The target was a phage gp6-like head-tail connector protein from Bacillota: MTVKELMDKAALRNRLSDSLETGYDDDELIAYINDAINFVWHVLIDNNYYEVIGDTTFTKEVNEVPEDWYRATNQAPLLIRNNKVEVYGDVPYPVRYYRKPQFVSKTTDELPFKNEAFSNILAQLTVISAMSNHEFNMDVEQDLVEAIVGLL

The starting binder was a nanobody (VHH): QVQLVESGGGSVQAGGSLRLSCAASGTLLVRYRLGWFRQAPGKEREGVAALIPLIDKTYYADSVKGRFTVSLDNAKNTVYLQMNSLKPEDTALYYCAAGSASSRVNLNPDDYDYWGQGTQVTVSA

Computed backbone of the complex, before any changes:
């Protein structure tokens, strides 16, 4: 699903523009969508959900950091320095890592989740983020976190 | 201050249809588990339908499955109950309610925190 399809499905523009003299532009809606992506992404990390986990093998003592690297899922004999990964154990070293949130920047971008159930979740969280003026985070929204976790 | 206001009740012949509405103020309904309940004279309040908008999940009492549909309009912040193929046994005072999205019991009135005043539905033979 694209960002454009999400905007159309959620009817976000109509809902938000009914109370304003000017409509939302794409950049404003994309900001709220990225708030929703960030929220879901961290719920998924906390639950070890497979779409937010990457796998790689470091074959040398000094390696490139994967582009989507956030952190290792476990303690590992790794040191990240100067945008490189140093392995201070045996190589090759296979590692599982959490991927960093995959944000969107334009309406033609694909949403960063393969599971289509998240399309509805993102649409509804985008409404909440927009109507809450970005006051939207996991610490405040534990009921929503638990509802999402119930689907995994 | 969360307020829920039902409307759309009335009298209809058996086999007819009605659509109930529940408009909310002071909150966004999309944050909650939304429920429709009914109470006939001399009976306990019973769950009819529930919706969790965040996860697009609906629940229905067996007595209304296939006849009733619950939905939310985010633009109007209003939850609906479409009631088709109505029977005299559907005659009751109907309430909308909102509760925690995290509750696992969908049709138990004790799990809902906010309630409307009710709207009467009367189905004649």
């Amino acid at each position: 699903m694209t960002v454009k399809e999400l905007m159309d499905k959620a009817a976000l523009r109509n809902r938000l523009s009914d109370s304003l003299e000017t409509g939302y532009d794409d950049d404003e809606l994309i900001a709220y969508i990225n708030d929703a992506i960030n929220f879901v992404w961290h719920v998924l990390i906390d639950n070890n959900y497979y779409e937010v986990i990457g796998d790689t093998t470091f074959t040398k003592e000094v390696n490139e950091v994967p582009e989507d690297w956030y952190r290792a899922t476990n303690q590992a004999p790794l040191l990240i320095r100067n945008n490189k990964v140093e392995v201070y154990g045996d190589v090759p070293y296979p590692v599982r890592y959490y991927r960093k949130p995959q944000f969107v920047s334009k309406t033609t971008d694909e949403l960063p989740f393969k599971n289509e159930a998240f399309s509805n979740i993102l649409a509804q969280l985008t409404v909440i983020s927009a109507m809450s003026n970005h006051e939207f985070n996991m610490d405040v929204e534990q009921d929503l976190v638990e509802a999402i976790v119930g689907l995994l | 201050q969360v307020q829920l206001v039902e409307s759309g009740g009335g009298s209809v012949q058996a086999g007819g249809s009605l659509r109930l509405s529940c408009a909310a103020s002071g909150t966004l309904l999309v944050r909650y588990r939304l429920g429709w309940f009914r109470q006939a004279p001399g009976k306990e309040r019973e769950g009819v339908a529930a919706l969790i908008p965040l996860i697009d999940k609906t629940y229905y009492a067996d007595s209304v499955k296939g006849r009733f549909t619950v939905s939310l309009d985010n633009a109007k912040n209003t939850v609906y109950l479409q009631m088709n193929s109505l029977k005299p046994e559907d005659t009751a005072l109907y309430y909308c309610a909102a509760g925690s999205a995290s509750s696992r019991v969908n049709l138990n009135p004790d799990d809902y925190d906010y309630w409307g005043q009710g709207t009467q539905v009367t189905v004649s033979a």

The site was largely helical, a hydrophobic patch including target Ile121, Leu125, Ile128 and Leu144, bordered by Asn120, Gln124 and the acidic Glu141, Asp143 and Glu146. Numbering is sequential along each chain and follows no antibody scheme. Edited residues always belong to the binder, and their contact partners to the target. All structures and binding outcomes were computed, and none was confirmed by experiment.

The first mutant changed leucine 28 to tyrosine and leucine 54 to lysine. In CDR1, Leu28 rested on Met131; in CDR2, Leu54 lay among Ile121, Leu125, Leu144 and Ile148, its backbone hydrogen-bonded to Asn120. Predicted binding was far weaker than that of the starting design. No reliable pose emerged, plausibly because lysine brought a charge into the hydrophobic patch.

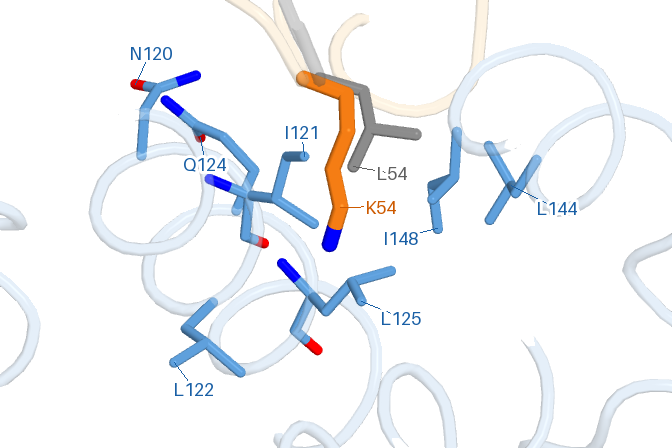
Leucine 54 to lysine is overlaid on the earlier pose, with the old side chain gray, the new one orange, and target residues including Ile121 and Leu125 blue. Only one of the repeated predictions is pictured each time, with dashes for its possible hydrogen bonds; the description keeps to bonds found in a majority of the models.

Valine 30 to isoleucine was paired with aspartate 56 to arginine. Val30 in CDR1 touched Gln124 and Ile128, while Asp56 in CDR2 grazed Asn120. The computed verdict was greatly reduced binding. The binder could not be placed with confidence; either larger side chain may have crowded the interface.

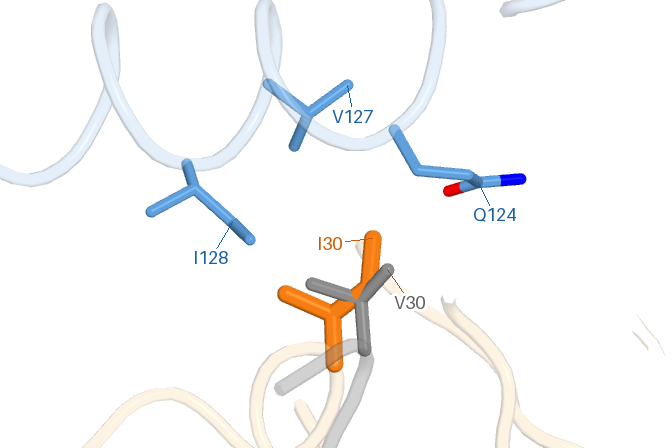
Valine 30 to isoleucine is shown beside target Gln124, Val127 and Ile128.

Next came proline 53 to valine and serine 102 to valine. The Pro53 backbone in CDR2 hydrogen-bonded to Asn120, and Ser102 in CDR3 to Glu146. In silico, the pair sharply lowered affinity. No dependable complex formed, perhaps because proline had been holding CDR2 in shape.

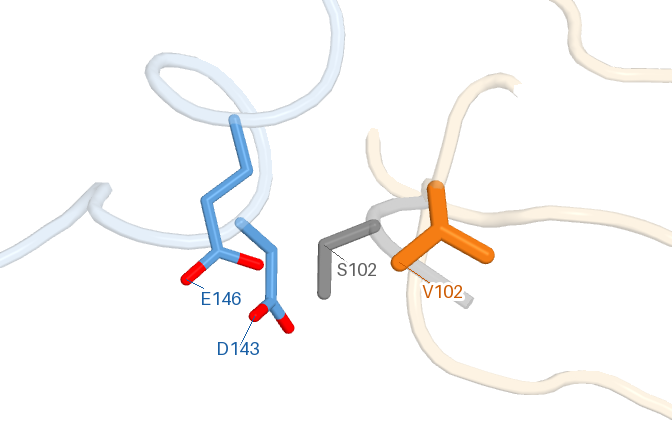
Serine 102 to valine is shown with target Asp143 and Glu146.

Aspartate 56 to glycine and serine 100 to lysine replaced the residue grazing Asn120 and a CDR3 residue hydrogen-bonded to Asp143. This mutant's modelled binding was stronger than the starting design's, and it became the current lead. Gly56 still grazed Asn120, and Lys100 lay against Asp143. Binder Ala101 reached Asp143 and Ser103 reached Gly150, while Ser102 left Glu146. A more positive binder probably suited the acidic border, although neither edit was tested alone.

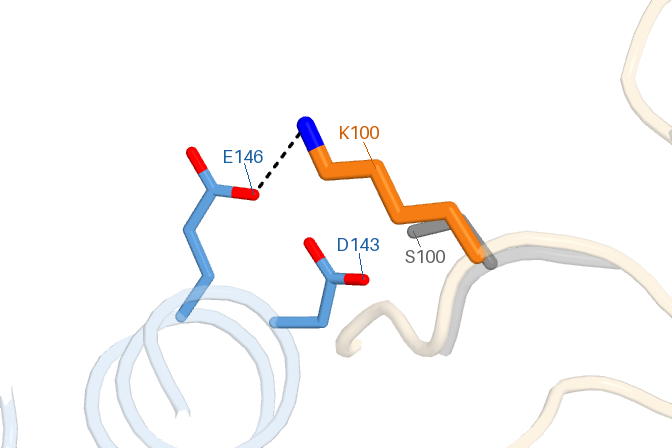
Serine 100 to lysine is shown with target Asp143 and Glu146.

Isoleucine 55 to glycine, lysine 100 to leucine and serine 103 to tyrosine were tried together. Ile55 had touched Ile121 and Leu151, Lys100 had met Asp143, and Ser103 had lain against Ala147 and Gly150. The prediction was severely reduced binding, without a credible pose. Lost hydrophobic contact, lost charge and added bulk against the helix could each have contributed.

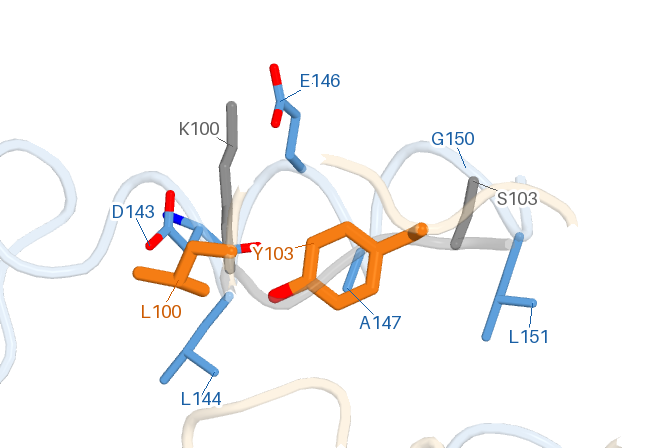
Serine 103 to tyrosine and lysine 100 to leucine are overlaid on the earlier pose near target Asp143, Ala147 and Gly150.

Another mutant combined arginine 31 to serine with leucine 54 to tryptophan. Arg31 in CDR1 leaned on Ile128 and formed a salt bridge with Glu141; Leu54 occupied the hydrophobic patch. Affinity was predicted to fall steeply. The pose was unresolved; serine could not keep the salt bridge, and tryptophan may have been too large.

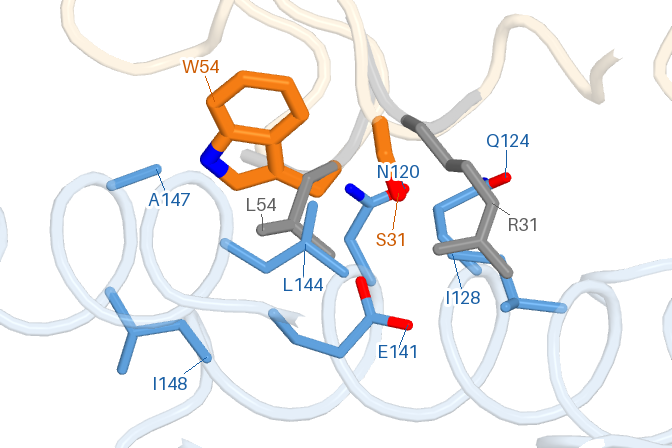
Leucine 54 to tryptophan and arginine 31 to serine are overlaid on the earlier pose near target Ile128, Glu141 and Leu144.

Proline 53 to glutamate and serine 103 to glutamine altered the partners of Asn120 and of Ala147 and Gly150, respectively. Computed binding was far weaker than the current lead's. No trustworthy placement was found, again consistent with a loosened CDR2 or crowding at position 103.

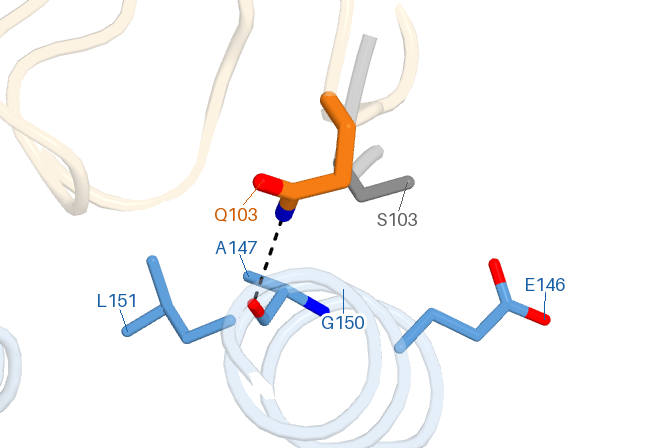
Serine 103 to glutamine is shown near target Ala147 and Gly150.

Within CDR3, alanine 101 to valine accompanied arginine 104 to lysine. Ala101 touched Asp143, whereas Arg104 had no stable partner. The modelled verdict was improved binding, and both edits entered the current lead. Val101 reached Leu144 and Ala147 as well as Asp143, suggesting that it filled spare hydrophobic space. Elsewhere, binder Asp73 gained a salt bridge with target Arg15, and binder Leu54 lost Ile148.

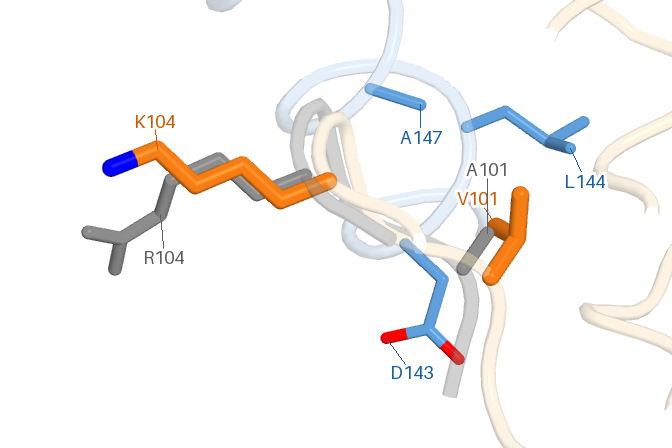
Alanine 101 to valine and arginine 104 to lysine are shown with target Asp143, Leu144 and Ala147.

Valine 30 to threonine, arginine 31 to asparagine and glycine 56 to glutamate followed. The CDR1 pair had engaged Gln124, Ile128 and Glu141, and Gly56 had skimmed Asn120. In silico, affinity dropped heavily. No convincing pose remained, possibly because short polar residues covered Ile128 poorly and gave up the salt bridge.

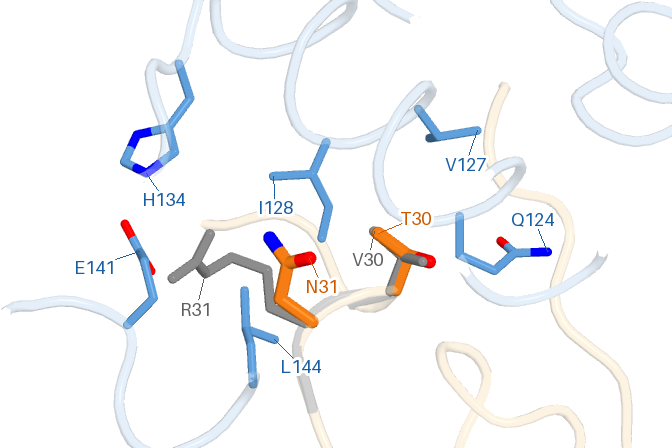
Arginine 31 to asparagine and valine 30 to threonine are overlaid on the earlier pose near target Gln124, Ile128 and Glu141.

The next mutant carried lysine 57 to serine, asparagine 108 to aspartate and aspartate 110 to glycine. Lys57 in CDR2 brushed Leu151; the CDR3 pair made no lasting contact. Its predicted binding was stronger than that of the current lead, which it replaced. None of the new residues held the target steadily, and binder Ile55 and Asp73 lost target Ile121 and Arg15, respectively. The contacts did not explain the gain.

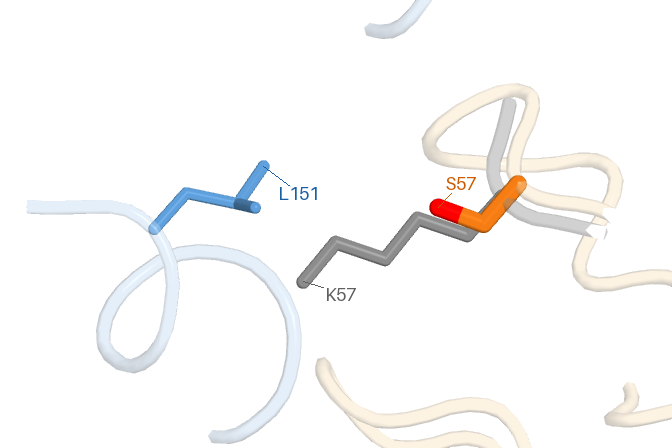
Lysine 57 to serine is shown with target Leu151.

Leucine 28 to tyrosine and valine 30 to isoleucine changed the CDR1 residues lying on Met131, Gln124 and Ile128. The computed verdict was much poorer binding. Tyr28 kept Met131, and Ile30 touched Val127 and Ile128. Binder Arg31 gained a salt bridge with Asp143, but Leu54 left Ile121, and hydrogen bonds from Pro53 to Asn120 and from framework Asn74 to Gln124 disappeared. Extra bulk in CDR1 seemed to disturb neighbouring contacts.

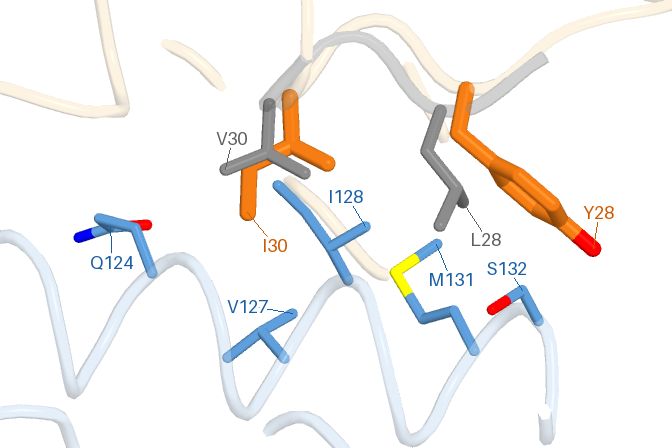
Valine 30 to isoleucine and leucine 28 to tyrosine are shown with target Val127, Ile128 and Met131.

Valine 105 to proline and asparagine 106 to serine involved CDR3 residues without steady partners. Expected affinity scarcely moved, and the current lead stayed. Binder Ile55 regained Ile121, but neither new residue engaged the target, which probably explained the tolerance.

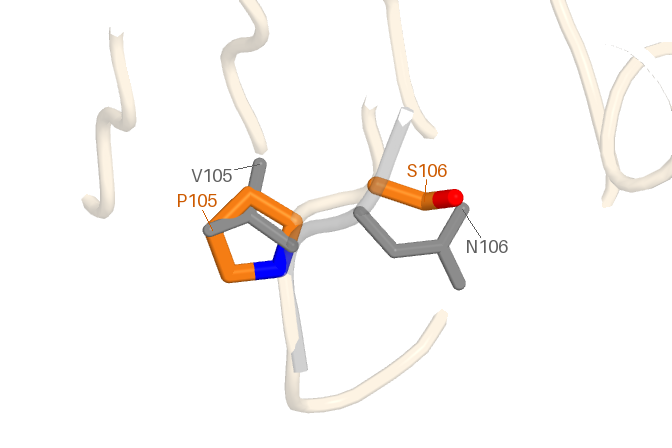
Valine 105 to proline and asparagine 106 to serine are shown, with no target residue close enough to draw.

Valine 105 to proline and asparagine 106 to serine were then joined by proline 109 to leucine, at another CDR3 position lacking stable contact. Modelled binding was on par with that of the current lead, which was retained. Leu109 also found no partner and apparently added nothing.

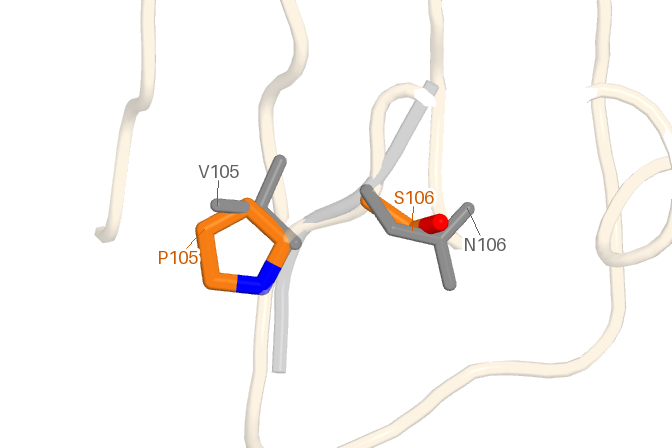
Valine 105 to proline and asparagine 106 to serine appear in this mutant without nearby target residues.

Leucine 28 to phenylalanine and leucine 54 to phenylalanine replaced the side chains on Met131 and on Ile121 and Leu125. The prediction was greatly reduced binding. Both phenylalanines kept those partners, and Phe54 added Leu144, Ala147 and Ile148, yet binder Asn74 lost its hydrogen bond to Gln124. The rings may have broadened contact at the expense of overall fit.

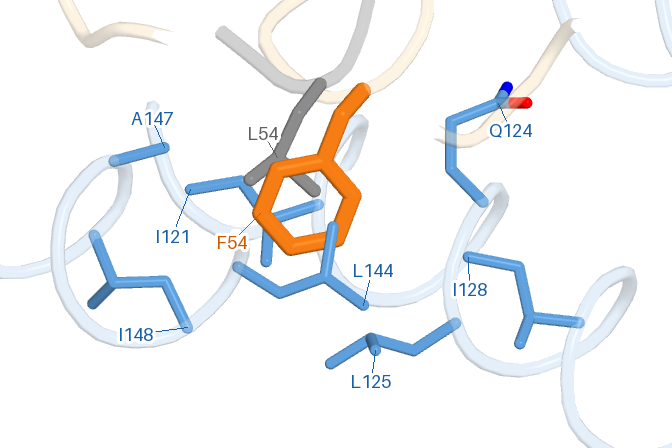
Leucine 54 to phenylalanine is shown among target Ile121, Leu125, Leu144 and Ile148.

Arginine 31 to leucine came with isoleucine 55 to asparagine. Arg31 had engaged Ile128 and Glu141, and Ile55 had touched Leu151. In silico, affinity fell sharply. The pose shifted, with Leu31 against Asp143 and Leu144 and Asn55 still on Leu151. CDR2 gained backbone hydrogen bonds to Gln124 and Ile121, but binder Leu28 left Met131 and Leu54 lost its packing against Ile121 and Leu125. The salt bridge, the hydrophobic Ile55 or both had probably helped orient the binder.

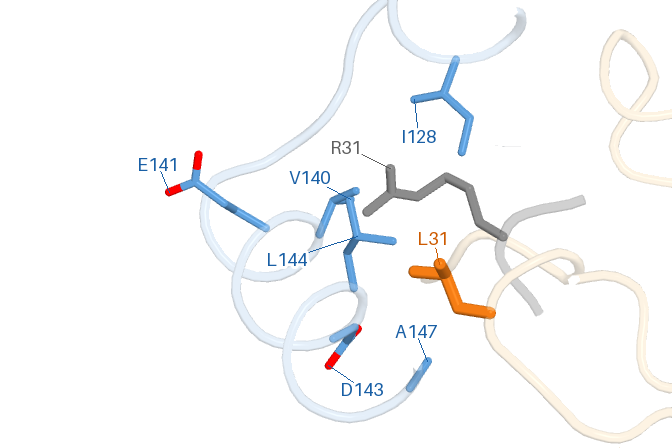
Arginine 31 to leucine is shown near target Glu141, Asp143 and Leu144.

Valine 105 to proline and proline 109 to leucine were also paired, neither original residue having a stable partner. Predicted binding roughly matched that of the current lead, which was kept. The new residues stayed clear of the target, and binder Ser103 lost Ala147 at little apparent cost.

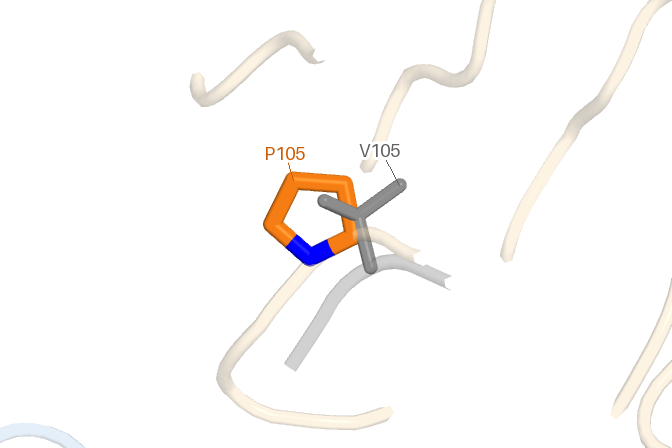
Valine 105 to proline is shown, with no target residue within drawing range.

A further mutant combined leucine 28 to methionine, arginine 31 to tyrosine and leucine 54 to phenylalanine. Leu28 had met Met131, Arg31 had held Ile128 and Glu141, and Leu54 had engaged Asn120, Ile121 and Leu125. The computed verdict was far weaker binding. No reliable complex emerged, plausibly reflecting the lost salt bridge together with aromatic crowding.

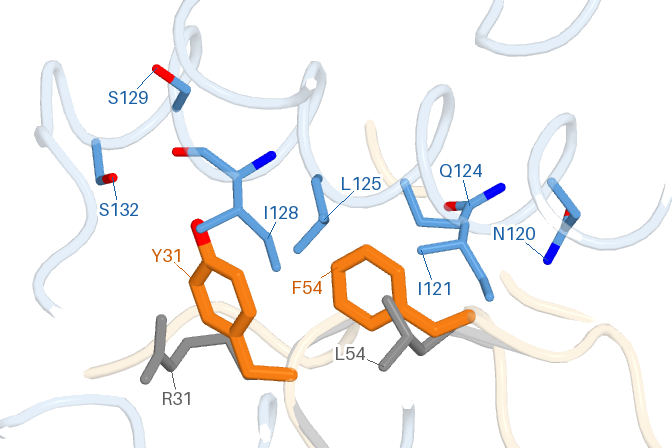
Leucine 54 to phenylalanine and arginine 31 to tyrosine are overlaid on the earlier pose near target Ile121, Leu125 and Ile128.

Isoleucine 52 to valine in CDR2 and asparagine 106 to serine in CDR3 changed residues without persistent target contacts. Affinity was predicted to stay about the same, and neither edit was kept. Binder Ser103 gained Leu151, but both new residues remained unengaged, probably leaving the fit largely intact.

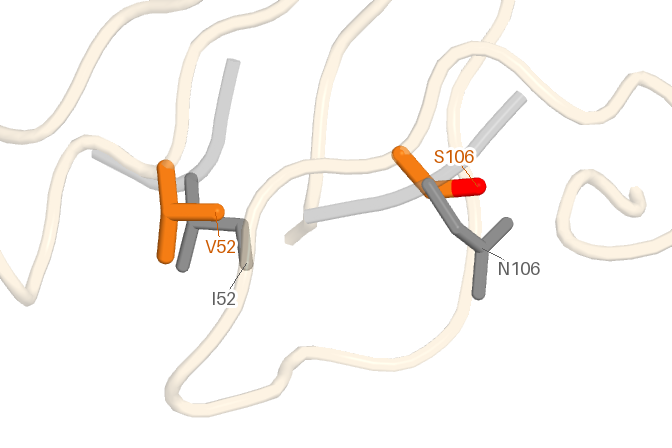
Isoleucine 52 to valine and asparagine 106 to serine are shown without nearby target residues.

The best design overall carried Gly56, Ser57, Lys100, Val101, Lys104, Asp108 and Gly110. It was predicted to bind far better than the start, with moderate confidence in its interface: QVQLVESGGGSVQAGGSLRLSCAASGTLLVRYRLGWFRQAPGKEREGVAALIPLIGSTYYADSVKGRFTVSLDNAKNTVYLQMNSLKPEDTALYYCAAGKVSSKVNLDPGDYDYWGQGTQVTVSA

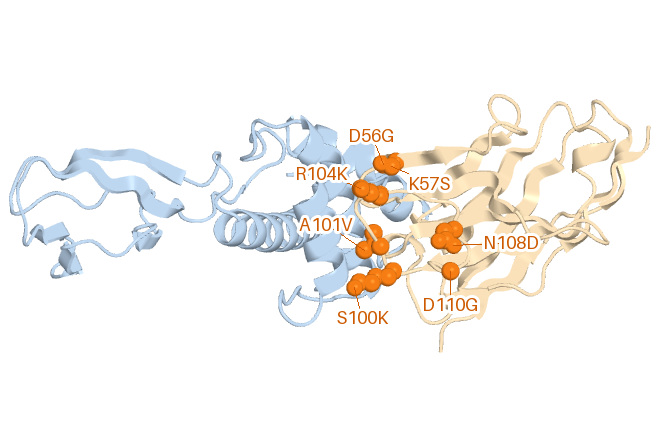
The whole final complex is shown with the target pale blue, the binder pale orange, and side chains that differ from the start as orange spheres.

Against this target, the predictions favored moderately sized aliphatic side chains on the hydrophobic surface: binder Leu28 on Met131, Val30 on Ile128, Leu54 on Ile121 and Leu125, Ile55 on Leu151, and Val101 on Leu144 and Ala147. Along the acidic border they favored long, positive side chains, with binder Arg31 and Lys100 forming salt bridges to Glu141 and Glu146 in the final model. That model also kept hydrogen bonds from the CDR2 backbone at Pro53 and Leu54 to Asn120 and from binder Asn74 to Gln124, along with small residues at binder positions 56 and 103. The predictions disfavored mutants that enlarged binder positions 28, 30, 54 or 103, put charge into the hydrophobic patch, or gave up Arg31, Pro53 or Ile55, while the substitutions tried at 52, 105, 106 and 109 mattered little. Because edits always came in combination, the preference at any single position remained an inference.